# Side-chain edits in a minibinder for a MarR-type protein

A binder for this site had to cover aromatic and aliphatic side chains spread over several helices while accommodating the charged residues among them. The target was an HTH MarR-type domain-containing protein from Actinomycetota, and the starting design was a two-helix minibinder of 64 residues. All structures and effects on binding were computed, and are presumably sensible estimates rather than measurements.

Target sequence: MLSEEFSKEMWDCWRDVSVAYGTFAKKMGVDTSELYVVDALWDEPEGLSQRSICEVCDMGKQTISAICKRLAARDVVVAHAGQADKRERIMALTDEGREQWRLPVESMRELEMKAAGAIGVEEGELFIRVIKQYAKTFQEEVQR

Starting binder sequence: SPLASLLAGLFRRFWRLDARVDRIDERYEDGEISEDEAEELYQQAFLNAARAMEAQIDAYENRR

Modelled complex:
Amino acid sequence: MLSEEFSKEMWDCWRDVSVAYGTFAKKMGVDTSELYVVDALWDEPEGLSQRSICEVCDMGKQTISAICKRLAARDVVVAHAGQADKRERIMALTDEGREQWRLPVESMRELEMKAAGAIGVEEGELFIRVIKQYAKTFQEEVQR
Amino acid sequence: SPLASLLAGLFRRFWRLDARVDRIDERYEDGEISEDEAEELYQQAFLNAARAMEAQIDAYENRR
Repeated sequence: MLSEEFSKEMWDCWRDVSVAYGTFAKKMGVDTSELYVVDALWDEPEGLSQRSICEVCDMGKQTISAICKRLAARDVVVAHAGQADKRERIMALTDEGREQWRLPVESMRELEMKAAGAIGVEEGELFIRVIKQYAKTFQEEVQR
Repeated sequence: SPLASLLAGLFRRFWRLDARVDRIDERYEDGEISEDEAEELYQQAFLNAARAMEAQIDAYENRR
């Protein structure tokens, strides 16, 4: 049985996670949205279309276009034509971009693994069950 | 570990959802969208996040 107090505590915890990412980005001197876009491209040596970046980052087309323009102006990304569809603009990290962003991206990933790794197996499995139950119930109720 | 990787991905999902909500807030404050439009976008953002988390968990469970 959940109360209004429990619901408020859940939102506060969720916000604390976002604050932690913001604190990390500030410490690194980087913009959070740029960090997420650069991280999305990190393991993509051939790059991603702007459409794919929108989907991965859950950001609108205008926002992604603006971020990509700023990153390109700083030689972090470059656009090239897609192999399958030459009209498609594919954004890829440059060697300079990888050097500029190595510390922020690798540090973020390391911190994420450390924080997640500190969670015990029993607690982690319980969290997964709770999320699965919430998502299932939400989806079922939306469809009624 | 595979579990730690899953958990890290799920917590990163919370960060992304909060950023999406902040963007909807900004559009409402700018007058770009109505209150009703903002509420629909919030609902869609939460639903998409829930489905994405479920897919991440399913992929982890089926990795064997």

Each mutant was compared with the parent sequence, meaning the best design up to that point. Edited residues belong to the binder, and their contact partners to the target.

## Ala4 to Gly, Arg12 to Val and Trp15 to Tyr

On the binder's first helix, Ala4 rested on target Ala116. Arg12 formed salt bridges with Asp39 and Glu112, and Trp15 lay against Ser18, Tyr21, Thr32, Tyr36 and Met108. Predicted binding was far weaker for the mutant, which could not be placed reliably on the target. Lost charge pairing, a smaller ring and a helix-loosening glycine could each have contributed.

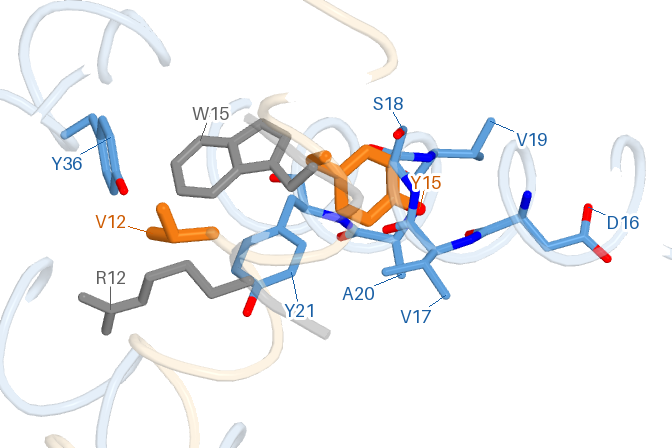
Trp15 to Tyr and Arg12 to Val, overlaid on the parent's pose near target Val17, Ser18, Tyr21 and Tyr36, with old side chains gray, new ones orange and target residues blue. Dashes in these pictures mark polar contacts in a single prediction; the text follows the consensus of the predictions, so the two can differ.

## Leu3 to Gln and Gln43 to Val

Leu3, early in the first helix, touched target Val121, while Gln43 on the second helix only grazed Val142. The pair of edits strengthened predicted binding, and this mutant became the parent sequence.

Gln3 hydrogen-bonded to Glu125 and the Val121 backbone and lay against Gly124, while Val43 settled onto Val142. Binder Arg20 and Tyr60 also gained hydrogen bonds. An amide probably suited the polar groups around position 3, and valine its nonpolar neighbour, although their contributions were not separated.

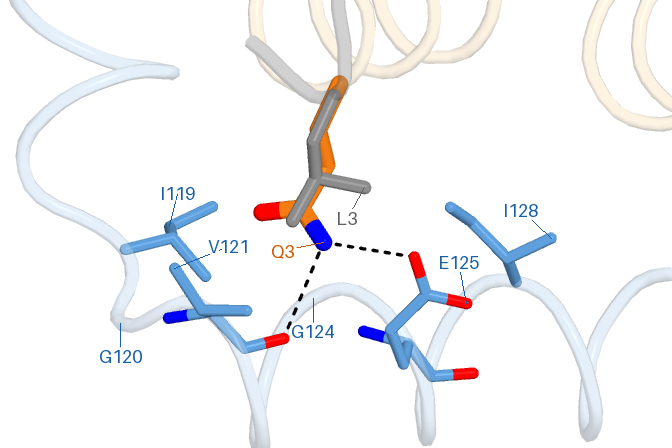
Leu3 to Gln beside target Val121, Gly124 and Glu125.

## Phe11 to Leu and Phe14 to Asp

Both rings projected from the first helix into a hydrophobic patch, Phe11 meeting target Ile119 and Phe127, and Phe14 meeting Trp14, Phe127 and Ile131. Predicted binding became much weaker, and no dependable pose emerged. Burying aspartate among nonpolar groups was probably costly, and leucine may have filled position 11 less well.

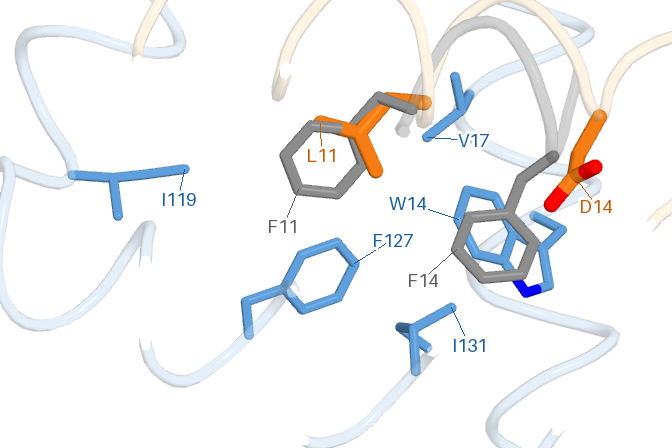
Phe11 to Leu and Phe14 to Asp among target Trp14, Ile119, Phe127 and Ile131.

## Arg12 to Tyr, Phe14 to Met and Arg16 to Val

Arg12 paired with target Asp39 and Glu112, Phe14 occupied the hydrophobic patch, and Arg16 touched Tyr36 and Met59 while hydrogen-bonding to the Cys57 backbone. This mutant was predicted to bind more weakly. Its contacts were uncertain, but removing both arginines plausibly reduced the match to an acidic part of the target.

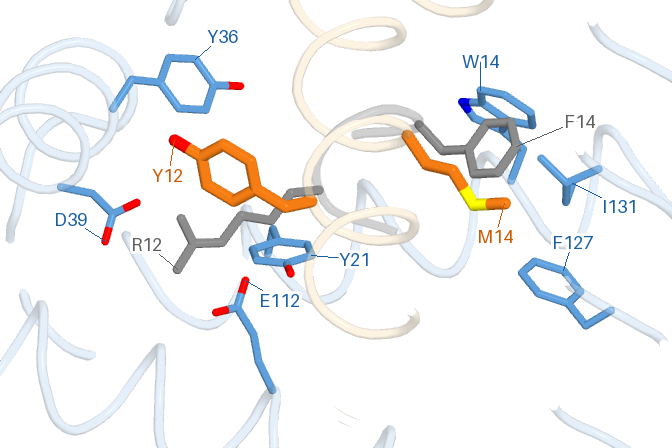
Arg12 to Tyr and Phe14 to Met with target Trp14, Asp39, Glu112 and Phe127.

## Arg12 to Glu and Phe14 to Ile

Here the arginine between target Asp39 and Glu112 was replaced together with the ring against Trp14, Phe127 and Ile131. The result was far weaker predicted binding, without a trustworthy arrangement of the chains. Repulsion between Glu12 and the target's carboxylates was a likely cause, though isoleucine may have added to it.

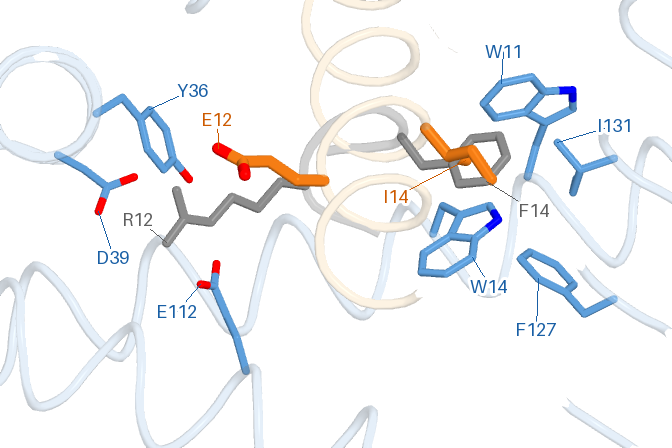
Arg12 to Glu and Phe14 to Ile near target Trp14, Asp39, Glu112 and Ile131.

## Asp18 to Gln, Asp22 to Arg and Ile57 to Met

Both first-helix aspartates formed salt bridges with target Arg15, and Asp18 also hydrogen-bonded to Ser18. Ile57, on the second helix, leaned on Ile128 and Lys132. Predicted binding weakened sharply, leaving the binder's position unresolved. The edits had exchanged attraction to Arg15 for possible repulsion, and the flexible methionine may have fitted less snugly.

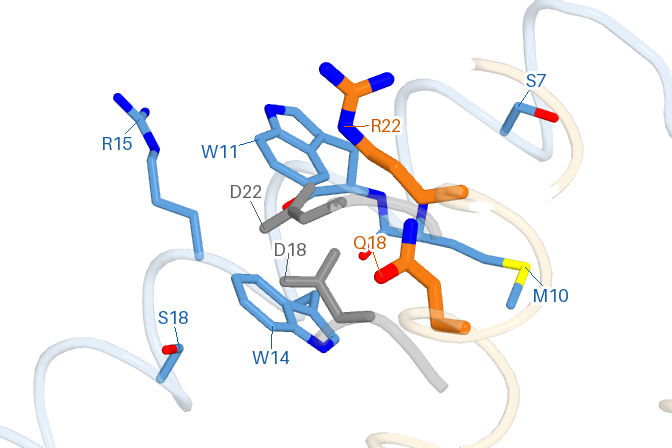
Asp18 to Gln and Asp22 to Arg beside target Trp11, Trp14, Arg15 and Ser18.

## Ala8 to Tyr and Ile57 to Glu

The methyl group of first-helix Ala8 sat against target Glu112, and Ile57 contacted Ile128 and Lys132. Far weaker binding was predicted, with no credible pose. Tyrosine may have been too large for the gap, while glutamate, despite the nearby lysine, would have put a charge against Ile128.

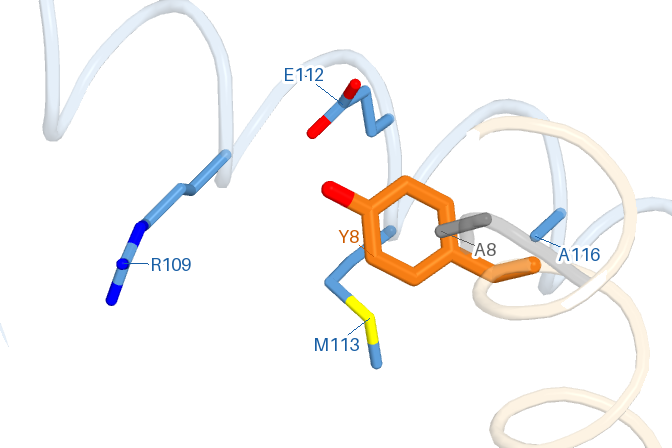
Ala8 to Tyr, overlaid on the parent's pose, with target Arg109, Glu112, Met113 and Ala116.

## Leu7 to Trp and Arg51 to His

Leu7 on the first helix nestled among target Ile119, Phe127 and Ile128, whereas Arg51 on the second only brushed Gln139 and Gln143. The mutant had much weaker predicted binding and no well-defined interface. Crowding by the indole seemed the likelier explanation, given how little Arg51 had touched.

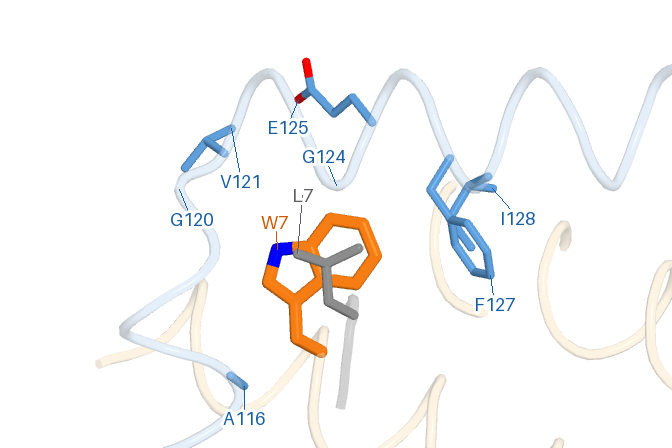
Leu7 to Trp among target Ala116, Gly124, Phe127 and Ile128.

## Ser5 to Asn, Leu7 to Lys and Trp15 to Tyr

Ser5 made marginal contact with target Met113, Leu7 filled its nonpolar niche, and Trp15 met Ser18, Tyr21, Thr32 and Tyr36. Together the edits left predicted binding far weaker. New contacts could not be assigned, but burying a lysine and shrinking the aromatic ring were both plausible penalties.

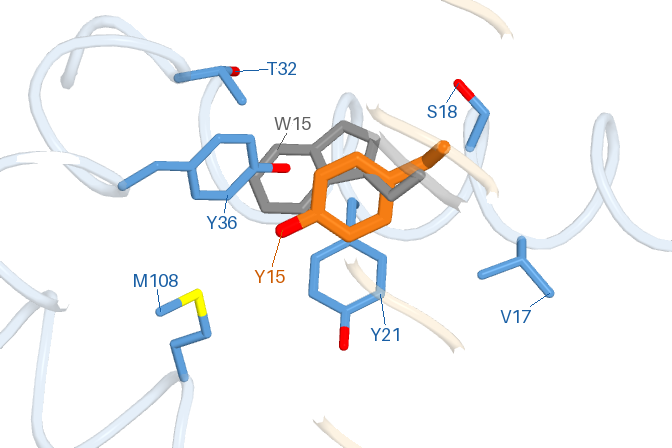
Trp15 to Tyr with target Ser18, Tyr21, Thr32 and Tyr36.

## Arg12 to Met and Trp15 to Arg

Arg12 supplied the charge facing target Asp39 and Glu112, and Trp15, a turn away, spread against Tyr21, Tyr36 and their neighbours. Binding was predicted to be much weaker, and the pose was unreliable. An arginine moved along the helix apparently could not replace the original salt bridges and the broad indole surface.

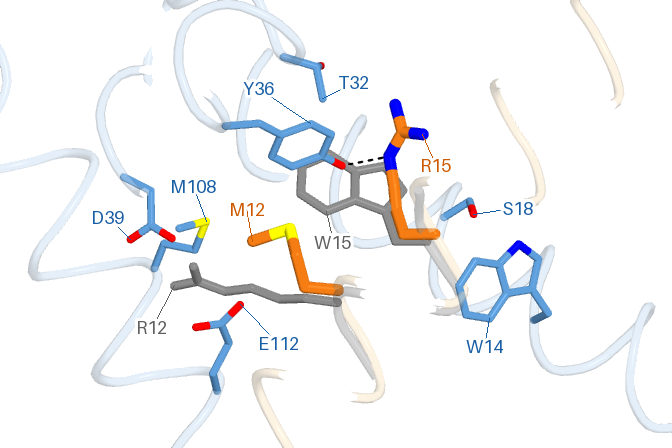
Arg12 to Met and Trp15 to Arg near target Ser18, Tyr36, Asp39 and Glu112.

## Asp18 to Phe and Glu54 to Leu

Asp18 made polar contacts with target Arg15 and Ser18, and Glu54 on the second helix hydrogen-bonded to Gln139. Predicted binding grew stronger, so both edits entered the parent sequence.

Phe18 lay against Met10, Trp11 and Trp14, and Leu54 against Lys132, Ala135 and Lys136. Elsewhere, binder Arg13 gained a hydrogen bond to the target's Glu55 backbone, and binder Trp15 traded Thr32 for Val17. Nonpolar burial probably outweighed the lost polar bonds, since tryptophan rings and the methylene stems of lysines both offer hydrophobic surface. Either edit could have dominated.

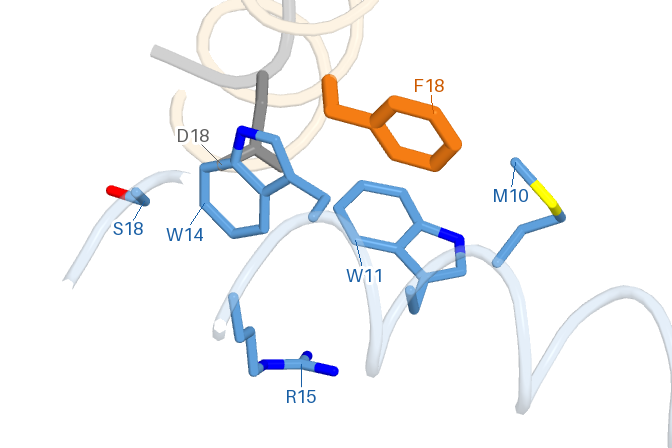
Asp18 to Phe beside target Met10, Trp11, Trp14, Arg15 and Ser18.

## Ser5 to Thr, Asp22 to Tyr and Asp30 to Arg

Along the first helix, Ser5 touched target Met113, Asp22 now lay against Trp11 and Trp14, and Asp30 had no consistent partner. The mutant showed stronger predicted binding and was carried forward.

Tyr22 kept the tryptophan contacts, Thr5 scarcely reached Met113, and Arg30 remained without a partner. Binder Phe18 also reached target Phe6, and binder Arg16 hydrogen-bonded to the Val56 backbone. A ring plausibly suited the tryptophans better than a carboxylate, although the other edits may have acted through the helix or the overall charge.

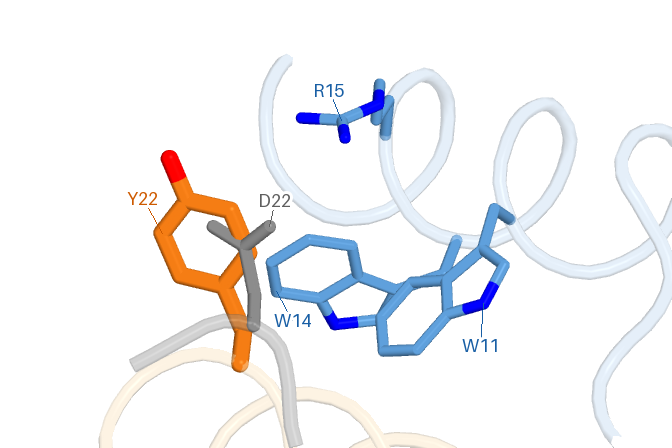
Asp22 to Tyr with target Trp11, Trp14 and Arg15.

## Leu17 to Lys and Asn48 to Lys

Leu17 on the first helix skimmed target Asp58, and Asn48 on the second hydrogen-bonded to the Glu55 backbone. With both lysines, predicted binding was far weaker and no reliable complex emerged. These sparse contacts did not explain so large a loss, particularly with acidic residues nearby.

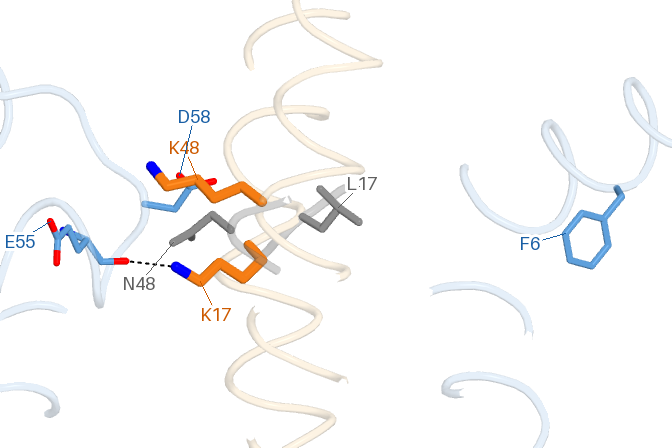
Asn48 to Lys and Leu17 to Lys with target Phe6, Glu55 and Asp58.

## Trp15 to Tyr and Glu61 to Trp

By now binder Trp15 rested on target Cys13, Trp14 and Val17, with a backbone hydrogen bond to Trp14. Glu61, late in the second helix, formed a salt bridge with Lys132. A large weakening of predicted binding followed.

Tyr15 touched Val17, Ser18 and Tyr21 and hydrogen-bonded to Tyr36, while Trp61 hardly reached Ile128. Binder Phe18 and Val21 both lost contact with target Phe6. The tyrosine's new contacts apparently did not offset the disturbed packing and the missing salt bridge.

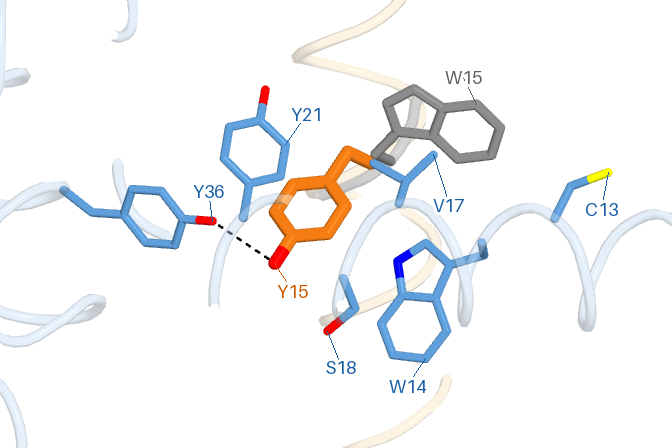
Trp15 to Tyr among target Cys13, Trp14, Val17, Tyr21 and Tyr36.

## Gln3 to Glu and Ala4 to Gln

Gln3 hydrogen-bonded to the backbone of target Val121 and touched Gly124, and Ala4 abutted Ala116. Predicted binding proved much weaker. Glu3 held no lasting contact, Gln4 moved to Gly117, and binder Leu7 and Leu10 lost Ile128 and Phe127, respectively. Target Glu125 may have repelled the new carboxylate, and the longer residue at position 4 may have displaced the helix.

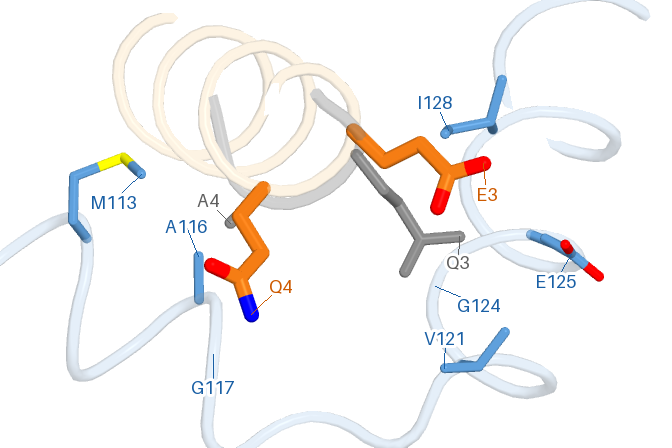
Ala4 to Gln and Gln3 to Glu near target Ala116, Gly117, Val121 and Glu125.

## Phe14 to Leu

In the parent sequence, Phe14 retained only target Ile131 from its earlier partners. This single edit gave stronger predicted binding and was kept. Leu14 had no persistent contact with the target, so the contacts did not explain the gain. Leucine's greater helix propensity or smaller bulk may have helped its neighbours settle.

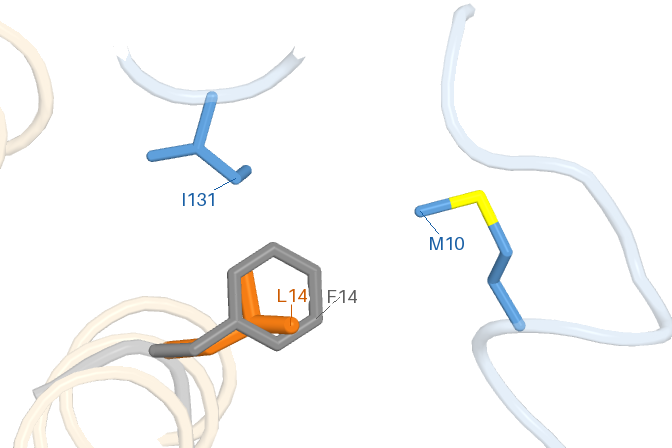
Phe14 to Leu with target Met10 and Ile131.

## Phe11 to Val and Phe46 to Tyr

Phe11 contacted target Ile119 and Phe127, and Phe46 on the second helix sat among Leu2, Phe6, Tyr134 and Phe138. The mutant's predicted binding was far weaker. Val11 touched Trp14 instead, Tyr46 retained only Phe138, and binder Trp15 lost its backbone hydrogen bond. Valine was probably too short to reach the original partners, and the added hydroxyl may have been unwelcome in a nonpolar cluster.

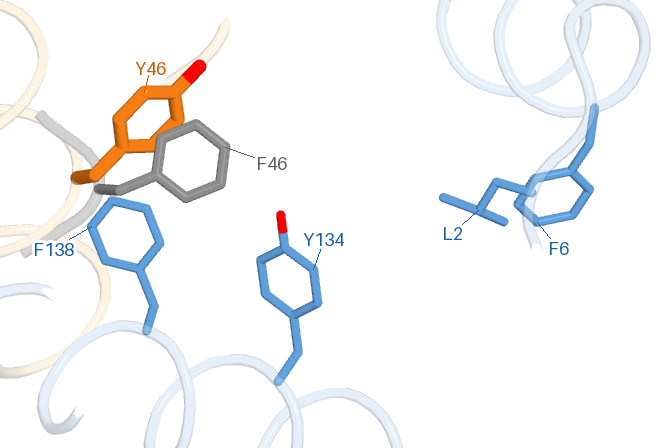
Phe46 to Tyr among target Leu2, Phe6, Tyr134 and Phe138.

## Phe11 to His, Arg16 to Asp and Tyr22 to Phe

Phe11 lay on target Ile119 and Phe127, and Tyr22 on Trp11 and Trp14. Arg16 hydrogen-bonded to the Val56 backbone and ran alongside Cys57 and Asp58. These edits greatly weakened predicted binding and left the pose undetermined. A polar histidine in the hydrophobic patch and an aspartate beside Asp58 seemed likelier causes than the lost hydroxyl.

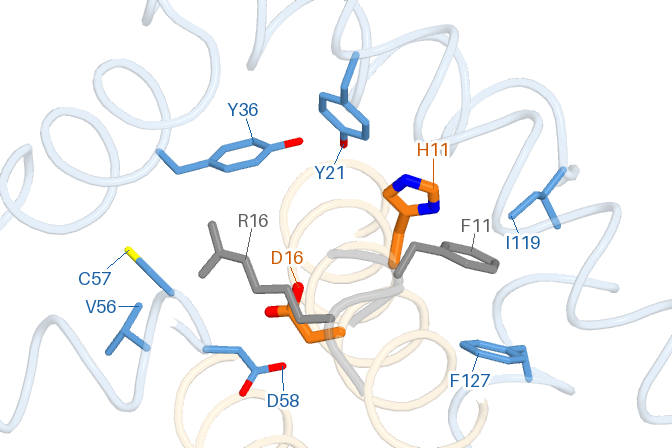
Arg16 to Asp and Phe11 to His with target Val56, Cys57, Asp58, Ile119 and Phe127.

## The accumulated edits

The best design was the Phe14 to Leu mutant, which also carried Leu3 to Gln, Ser5 to Thr, Asp18 to Phe, Asp22 to Tyr, Asp30 to Arg, Gln43 to Val and Glu54 to Leu. Its predicted binding was far stronger than that of the starting design, and its interface was modelled with confidence.

Final binder sequence: SPQATLLAGLFRRLWRLFARVYRIDERYERGEISEDEAEELYVQAFLNAARAMLAQIDAYENRR

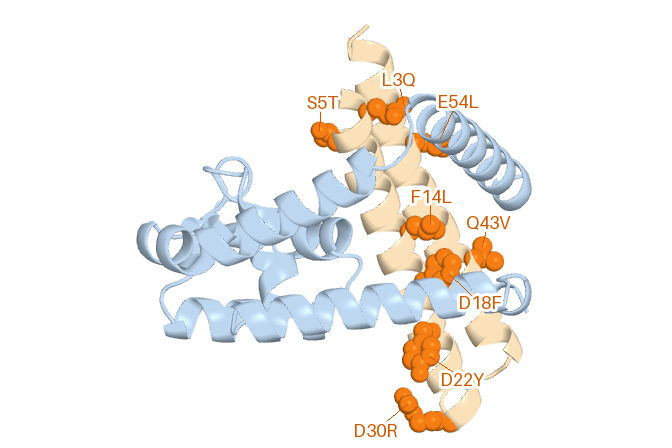
The whole final complex, with the target pale blue, the binder pale orange and side chains that differ from the start as orange spheres.

## What the predictions favored

The predictions favored a long hydrophobic face on the binder's first helix. Leu7 and Phe11 covered target Ile119 and Phe127, and the aromatic Trp15, Phe18 and Tyr22 gathered around target Trp14. The second helix extended this face with Val43 on target Val142, Phe46 in the cluster around Phe6 and Phe138, and Leu54 and Ile57 along Lys132. Position 14 did not need a ring once position 18 and its neighbours had been changed.

Polar binder residues were favored where they had specific partners: Gln3 at the backbone of target Val121, Arg12 at Asp39 and Glu112, Arg13 and Arg16 at the backbone around Val56, and Glu61 at Lys132.

The changes to avoid were inferred from combined edits, so each was less certain alone. They included extra bulk at binder positions 4, 7 and 8, replacement of Phe11, Arg12 or Trp15, a hydroxyl on Phe46, charges at the nonpolar positions 7, 14, 17 and 57, and acidic side chains at positions 3, 12 and 16, near the target's own carboxylates.